The target is a two-component response regulator from Legionellaceae.

Target sequence: MTLEKKSPYILLVDDNNEVREALIWALEYAGYVTVGVKNGQEALNFLEKNPLPAVIFLDLMMPVLDGMEFREKKKLSLRIKNITTIITSAKTNLEKMEKMPHEIFLSKPFDLNDLLRILTNYIDQNQIEWTDCIAIQE

Starting minibinder sequence: MSRRERRRKFKRALRRKIEKLIRKLKRSIKELERADREYGPKDPELSRRMKYRIAKLKLALRILKNTKPD

Here is the predicted structure of the unmutated complex.
């Protein structure tokens, strides 16, 4: 059996244009490759058509149904269930949730440095220097 | 141009965009805070929506302000 190899990029799932743009630019400034999508369904569609990301960043302050639906569908998919997923939400919401395997909770508000410390465990920045950037064109 | 020079040029261009976005976010937050002070007491539902938007913009600003220069 062959495990599908993860590519060294981050899939960002956030419905707020300003937060998504800020994350893309800040993370790319730090040397990470990122792809942004607006909701859980777009995330699932992207994952079906593309190589797997090393990390998914998921904002649960989207319409609640959409973010929770993504988590549920990810859990049921052999292909994507093991992708490290950083889940961000208000601290009070995270406290009420049970963490699934491969999930990391990051409460809002967070600093970029908090996120960068997590990412170093899952993405080798030497691979990013290959300049195979799939930058989102606007 | 060398690989190192291309990386430096890319980072400088991206930093300029980050600074521009920081200025835009600060302006938008200030405008929304003013609107909430003026119209919020008259319409609590509008005030809740404005406060939610302000919080999202402040998160974006917080993320960008921690971007380190080289």
């Amino acid at each position: 059996m062959t495990l599908e190899k993860k590519s060294p990029y981050i899939l960002l799932v956030d419905d707020n244009n300003e937060v998504r743009e800020a994350l893309i630019w800040a993370l790319e400034y730090a040397g990470y490759v990122t792809v942004g999508v607006k909701n859980g369904q777009e995330a699932l569609n992207f994952l079906e058509k593309n190589p797997l990301p090393a990390v998914i960043f998921l904002d649960l302050m989207m319409p609640v149904l959409d973010g929770m639906e993504f988590r549920e569908k990810k859990k049921l998919s052999l292909r994507i269930k093991n992708i490290t997923t950083i889940i961000t939400s208000a601290k009070t919401n995270l406290e009420k949730m049970e963490k699934m395997p491969h999930e990391i909770f990051l409460s809002k508000p967070f600093d970029l440095n908090d996120l960068l410390r997590i990412l170093t465990n899952y993405i080798d920045q030497n691979q990013i220097e290959w300049t195979d950037c799939i930058a989102i064109q606007e | 141009m060398s690989r190192r020079e291309r990386r430096r040029k890319f980072k400088r261009a991206l930093r300029r965009k980050i600074e521009k976005l920081i200025r835009k976010l600060k302006r938008s937050i200030k405008e929304l805070e003013r609107a909430d002070r003026e119209y919020g007491p008259k319409d609590p539902e509008l005030s809740r929506r404005m406060k939610y938007r302000i919080a999202k913009l402040k998160l974006a600003l917080r993320i960008l302000k921690n971007t380190k220069p080289d």

All structures and outcomes described here are computational predictions, and none comes from an experiment.

The first design applies K56R and L64H to the starting binder, which serves as the template. Binder K56 touches target N16 and forms a salt bridge with D59, close to the like-charged K108, while binder L64 rests against target A22. The predicted result is a large loss in affinity. The binder cannot be placed reliably, so either the bulkier cation or the polar histidine could be responsible. Neither is kept.

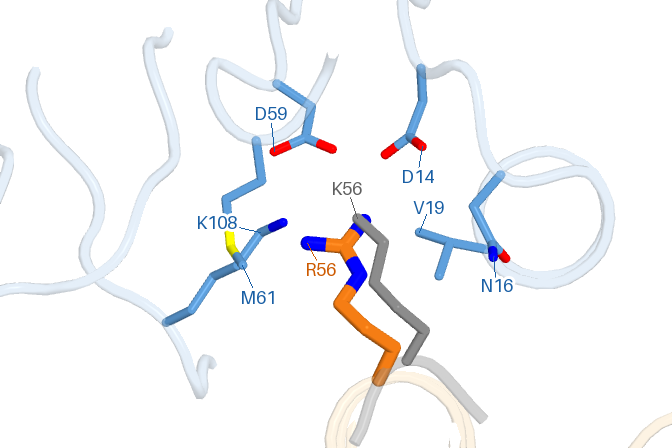
K56R overlaid on the template's pose, with the old side chain gray, the new one orange, and target residues including N16, D59 and K108 blue. Only one of the repeated predictions is pictured each time, with dashes for its possible hydrogen bonds; the text follows the consensus of the predictions, so the two can differ.

R62K alters a binder arginine that contacts target P109, hydrogen-bonds to the F110 backbone and forms a salt bridge with D111. The mutation is predicted to make the design bind far worse, and its position on the target is uncertain. Since lysine preserves the charge, this template may depend on the reach and hydrogen bonding of arginine, which stays.

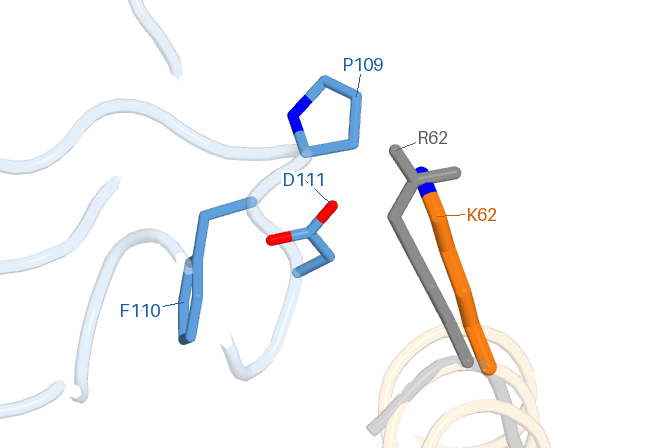
R62K beside target P109, F110 and D111.

The next design pairs N66Y with P69V. Binder N66 hydrogen-bonds to target D111, and binder P69 only grazes target Y29. Should the binder carry both, its affinity is expected to fall sharply. No dependable complex emerges, and the template is unchanged. One possibility is that the large ring cannot reproduce the amide's hydrogen bond.

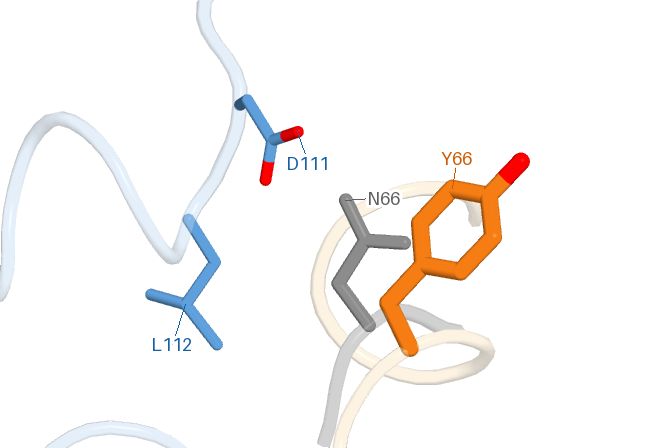
N66Y beside target D111 and L112.

R15F and R62L replace two binder arginines, the first brushing target Y29 and the second engaging target P109, F110 and D111. The mutations severely compromise predicted affinity and are dropped. New contacts cannot be assigned, but the parallel with R62K suggests a cost from losing the polar bonds of binder R62.

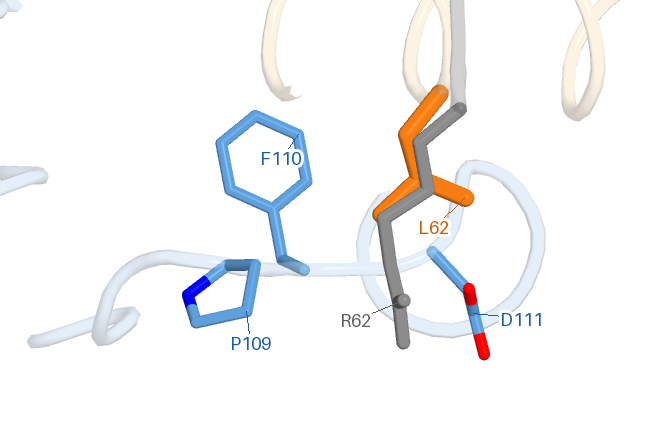
R62L overlaid on the template's pose, near target P109, F110 and D111.

R3F and R15K change the binder's first helix, where R3 lightly touches target E129 and W130, and R15 skims target Y29. The prediction for this pair is a loss in affinity, and neither is retained. The binding mode is unresolved, and such marginal original contacts do not explain the result.

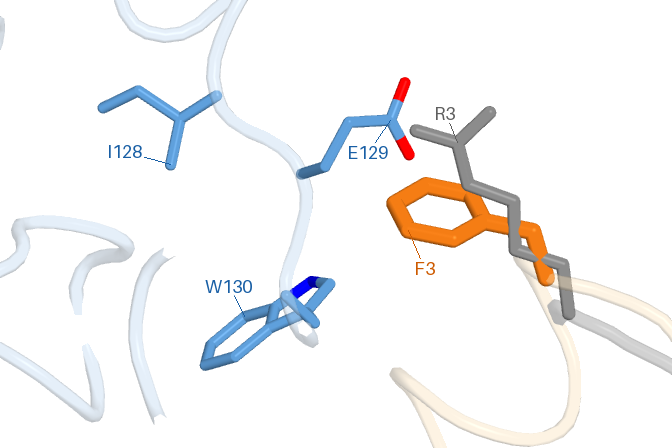
R3F near target I128, E129 and W130.

K68Y lies in the binder's terminal loop, where the K68 backbone hydrogen-bonds to target Y29. In the model, this mutation makes binding far weaker and leaves the arrangement of the complex in doubt. A backbone bond does not require lysine, so the ring may act indirectly by crowding or reshaping the loop. The template keeps K68.

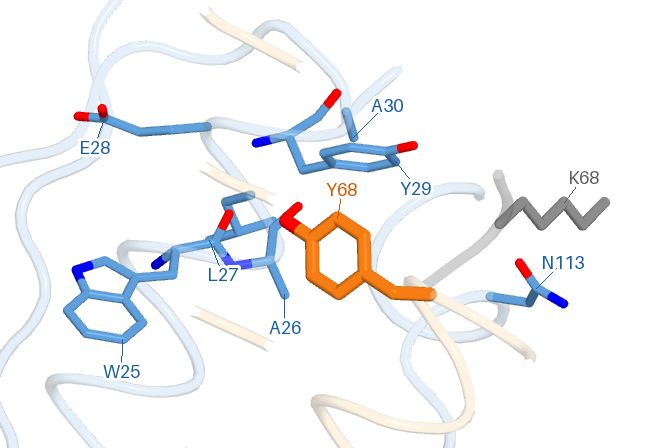
K68Y overlaid on the template's pose, near target W25 through A30 and N113.

L57T shortens a leucine in the binder's second helix that lies against target E18. With threonine there, affinity is expected to fall, and leucine is retained. No reliable placement is obtained, but the short, polar side chain plausibly covers less of the glutamate's hydrocarbon stem.

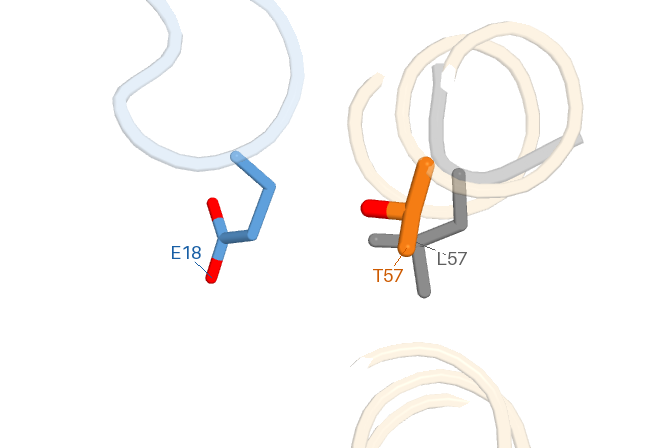
L57T beside target E18.

F10Y and A60F are tested together. Binder F10 makes marginal contact with target E28, while binder A60 sits against target E18 and V19. The mutations greatly reduce computed affinity and are not kept. A ring in place of the alanine methyl may hold the helix away from the target, although the complex is poorly defined and F10Y may contribute.

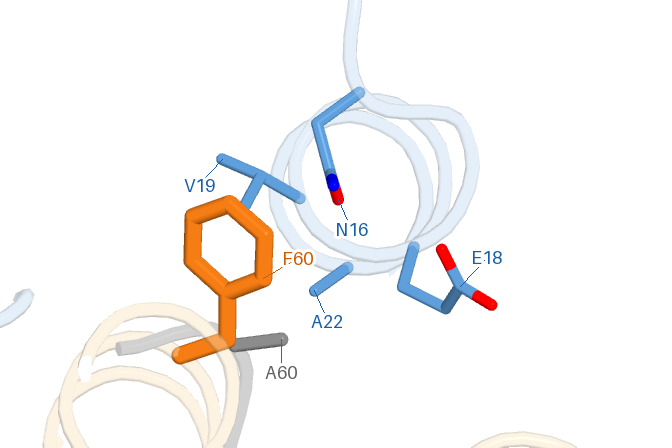
A60F overlaid on the template's pose, near target N16, E18, V19 and A22.

K17M and L57Y alter binder residues that lean on target W25 and E18, respectively. The model points to a large loss in affinity and offers no trustworthy geometry, so the template stands. Together with L57T, this suggests that leucine's size and shape suit position 57, though the effect of K17M is not separated.

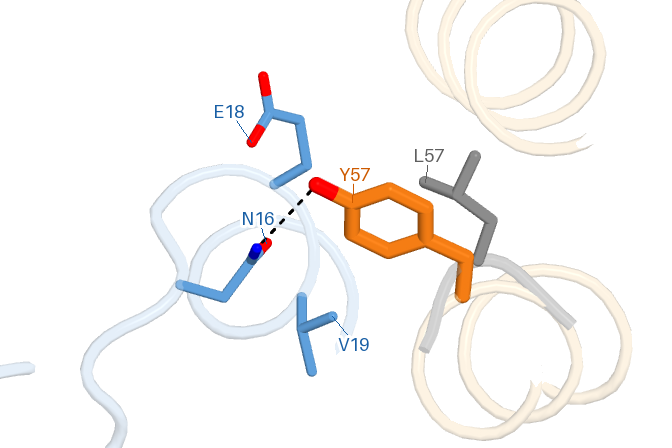
L57Y near target N16, E18 and V19.

I18V trims a binder side chain that meets target W25 and Y29, and L25F enlarges one that meets target E18. Together they are predicted to make the design bind far worse, and both are discarded. The new contacts are unknown. Because both replacements remain hydrophobic, a poorer steric fit is a reasonable inference.

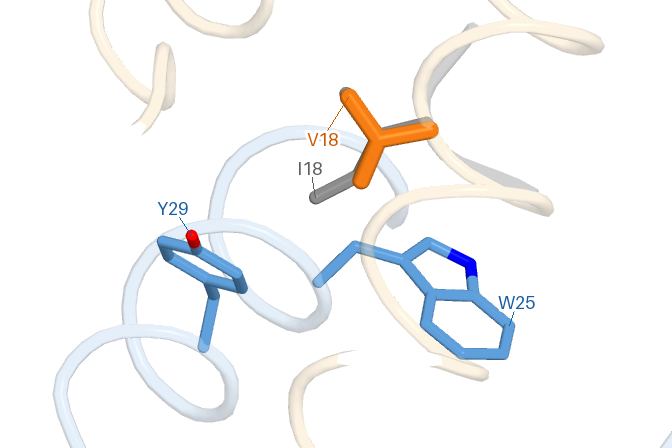
I18V beside target W25 and Y29.

N66Q adds one methylene to the binder side chain that hydrogen-bonds to target D111. Should the binder carry it, affinity is expected to rise substantially. Q66 keeps that bond, lies against target D111 and L112, and also hydrogen-bonds to the L112 backbone. Elsewhere, binder L59, A60 and R62 lose packing with target F110, E18 and P109, respectively. The longer reach of the same amide group appears to outweigh these losses, and this design becomes the template.

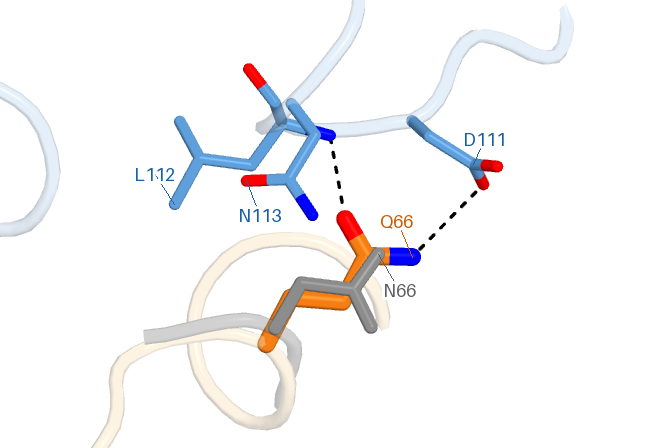
N66Q near target D111, L112 and N113.

R7A and A60Y are made on this template, in which binder R7 contacts target W130 and binder A60 contacts target V19. The mutations lower predicted affinity and are set aside. A7 has no persistent partner, Y60 reaches target V19, L23 and F110, and binder L57 separates from target E18. Although binder L59 gains contact with target P109 and F110, the added packing may not repay a shifted helix or the lost tryptophan contact.

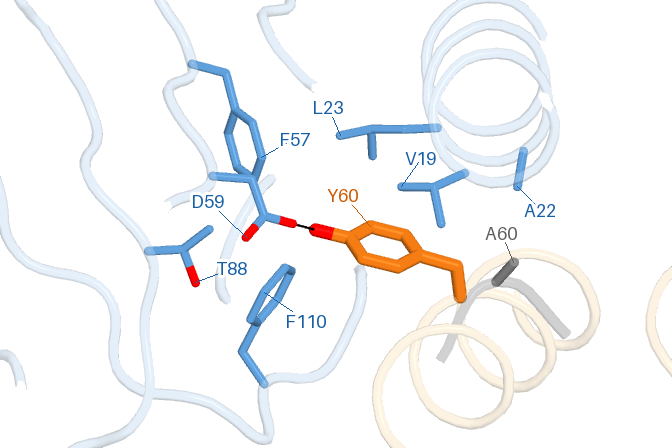
A60Y among target residues including V19, L23 and F110.

R15Y and P69Y introduce tyrosines near target Y29, which binder R15 now rests against and binder P69 only brushes. The computed outcome is a large loss in affinity, leaving the template unchanged. Two added rings might crowd one target residue, but the complex is too uncertain to confirm this.

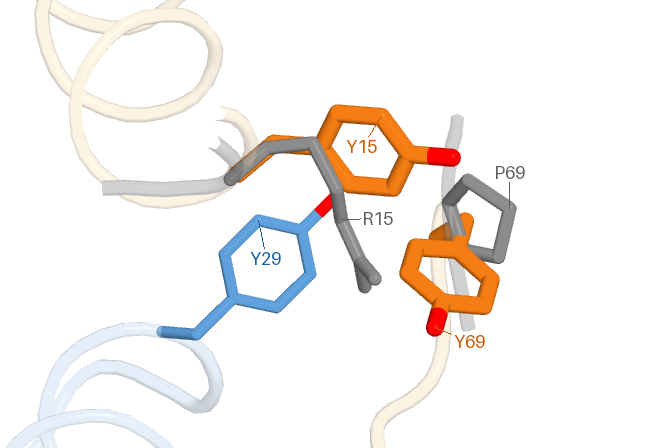
R15Y and P69Y around target Y29.

K11I and L25N replace binder residues that contact target Y29 and E18, respectively. The pair makes modelled binding much weaker, yields no clear orientation and is dropped. Isoleucine lacks lysine's flexible reach, while asparagine offers less nonpolar surface than leucine and is less suited to a helix, so either could contribute.

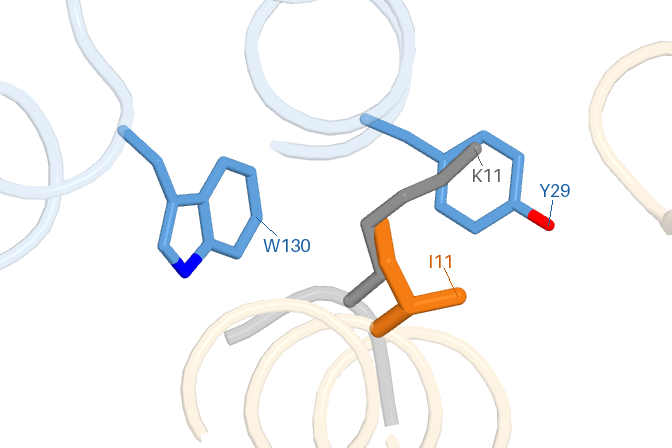
K11I near target Y29 and W130.

The next design combines I63R and Q66Y. Binder I63 nestles against target L23, F110 and L112, and binder Q66 hydrogen-bonds to target D111 and the L112 backbone. With both mutations, affinity is expected to fall steeply, and neither is adopted. The binder has no settled placement. Putting a charge into a hydrophobic patch and removing the amide are both plausible causes.

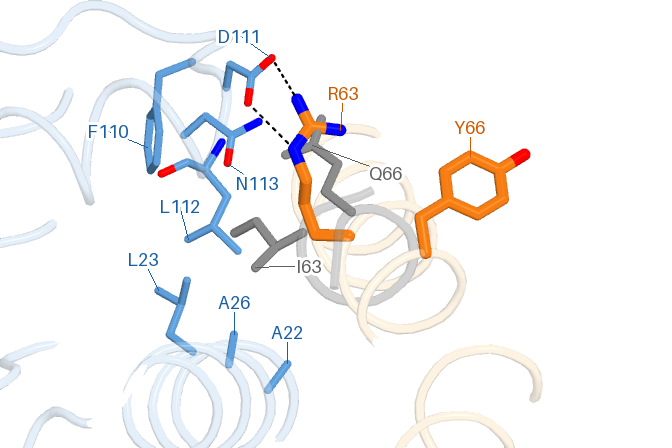
I63R and Q66Y among target residues including L23, F110, D111 and L112.

L59E and T67V change binder L59, which touches target K108, and binder T67, which touches target A26 and Y29. The mutations strongly boost predicted affinity, and both enter the template. E59 contacts target V19 and forms a salt bridge with K108, despite lying near the like-charged target D59. V67 keeps the threonine's partners while trading a hydroxyl for a methyl. Binder A60 regains target E18, and binder R62 engages target P109 and the F110 backbone, whereas binder K56 loses contact with target V19 and salt bridges to D14 and D59. Charge pairing and a better nonpolar match may both help, but their shares cannot be separated.

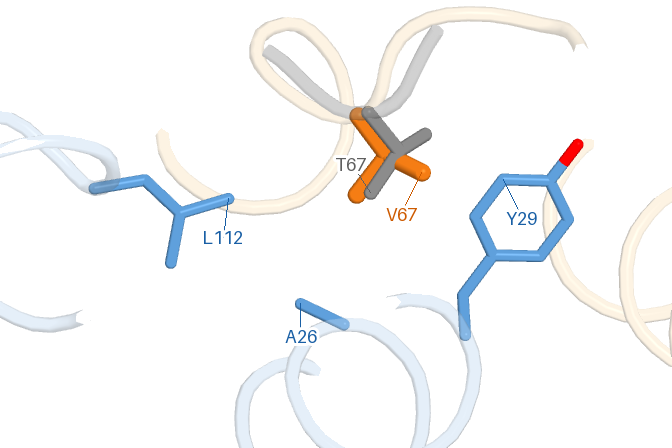
T67V near target A26, Y29 and L112.

R7M and R15F substitute hydrophobic residues for binder arginines that lie against target W130 and Y29, respectively. The prediction is no real difference in affinity, so the template is retained. M7 contacts target I128 instead, and F15 stays against target Y29. These peripheral contacts may be roughly interchangeable, or their effects may cancel.

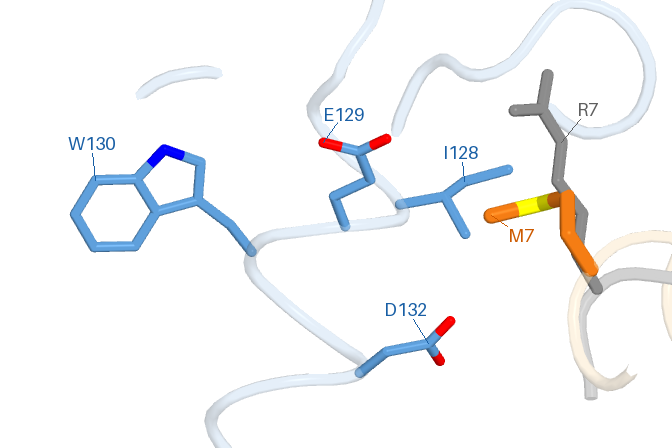
R7M near target I128, E129, W130 and D132.

L21G removes a binder side chain that contacts target E21 and W25, and P69F replaces the proline that grazes target Y29. The pair is predicted to make the design bind better and is carried forward. F69 now rests against target Y29, while G21 scarcely reaches target W25. Binder L64 gains contact with that tryptophan, and binder R15 loses its contact with the tyrosine. Aromatic packing by F69 is a plausible source of the gain, though neither mutation is tested alone. The result also cautions against blaming the earlier P69V and P69Y losses simply on the removal of proline.

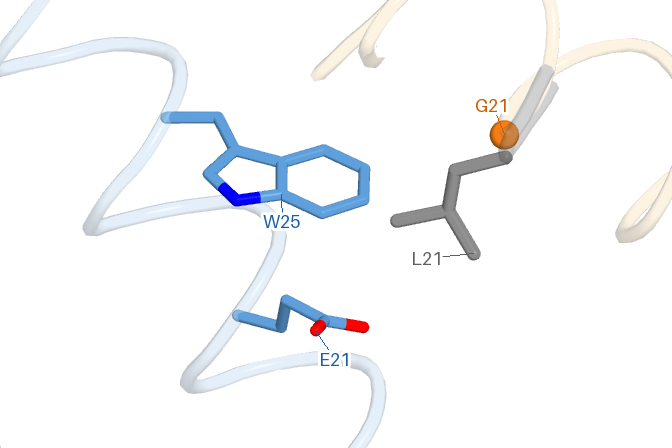
L21G beside target E21 and W25.

A13E and R62E add two glutamates to the binder. A13 has no lasting target contact, and R62 now touches only target P109. Should the binder carry both, its affinity is expected to hold about steady, and the template stays as it is. Neither glutamate engages the target consistently. The contrast with R62K and R62L suggests that the arginine matters less once it no longer supplies polar bonds, perhaps because binder Q66 now anchors the same stretch of the target.

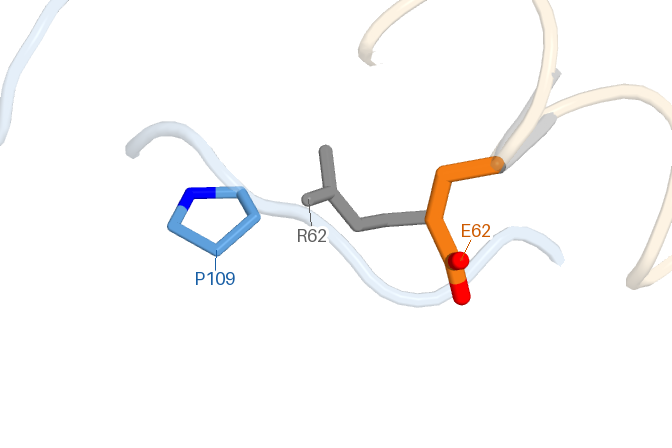
R62E beside target P109.

The best design overall carries L21G, L59E, N66Q, T67V and P69F. It is predicted to bind far better than the starting binder, with a confidently modelled interface.

Final sequence: MSRRERRRKFKRALRRKIEKGIRKLKRSIKELERADREYGPKDPELSRRMKYRIAKLKEALRILKQVKFD

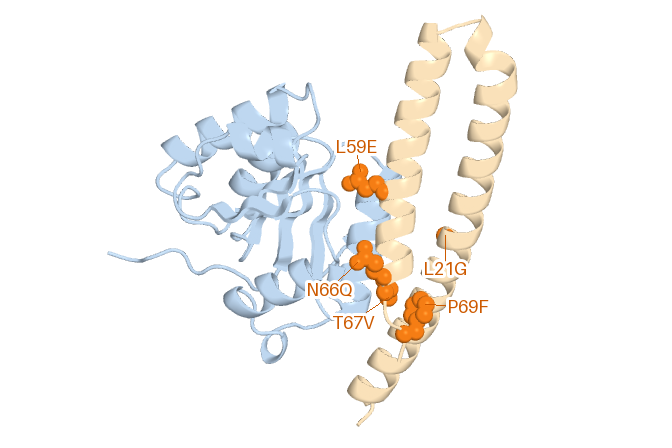
The final complex, with the target pale blue, the binder pale orange and the side chains that differ from the start as orange spheres.

The predictions favor a binder that covers the target helix from E18 to Y29 with closely fitted, mostly nonpolar side chains. Binder L14 and I18, flanked by K11 and K17, cover target W25 and Y29. Leucines at binder positions 25 and 57 lie against target E18, which also forms a salt bridge with binder R53. A small residue at binder position 60 and aliphatic residues at 63 and 64 suit target V19, A22 and L23. In the binder's loop, the preferred designs place valine at 67 and phenylalanine at 69 against target Y29, which also hydrogen-bonds to binder D70.

Among polar contacts, the clearest preference is for glutamine at binder position 66, long enough to reach the backbone of target L112. The best design also pairs binder E59 with target K108 and binder K56 with target D59. The predictions disfavor threonine at binder position 57, tyrosine at 68, and replacement of R62 while it bridges to target D111. Aromatic rings at binder positions 60 and 66 and arginine at 63 also appear best avoided, although that evidence comes only from paired mutations.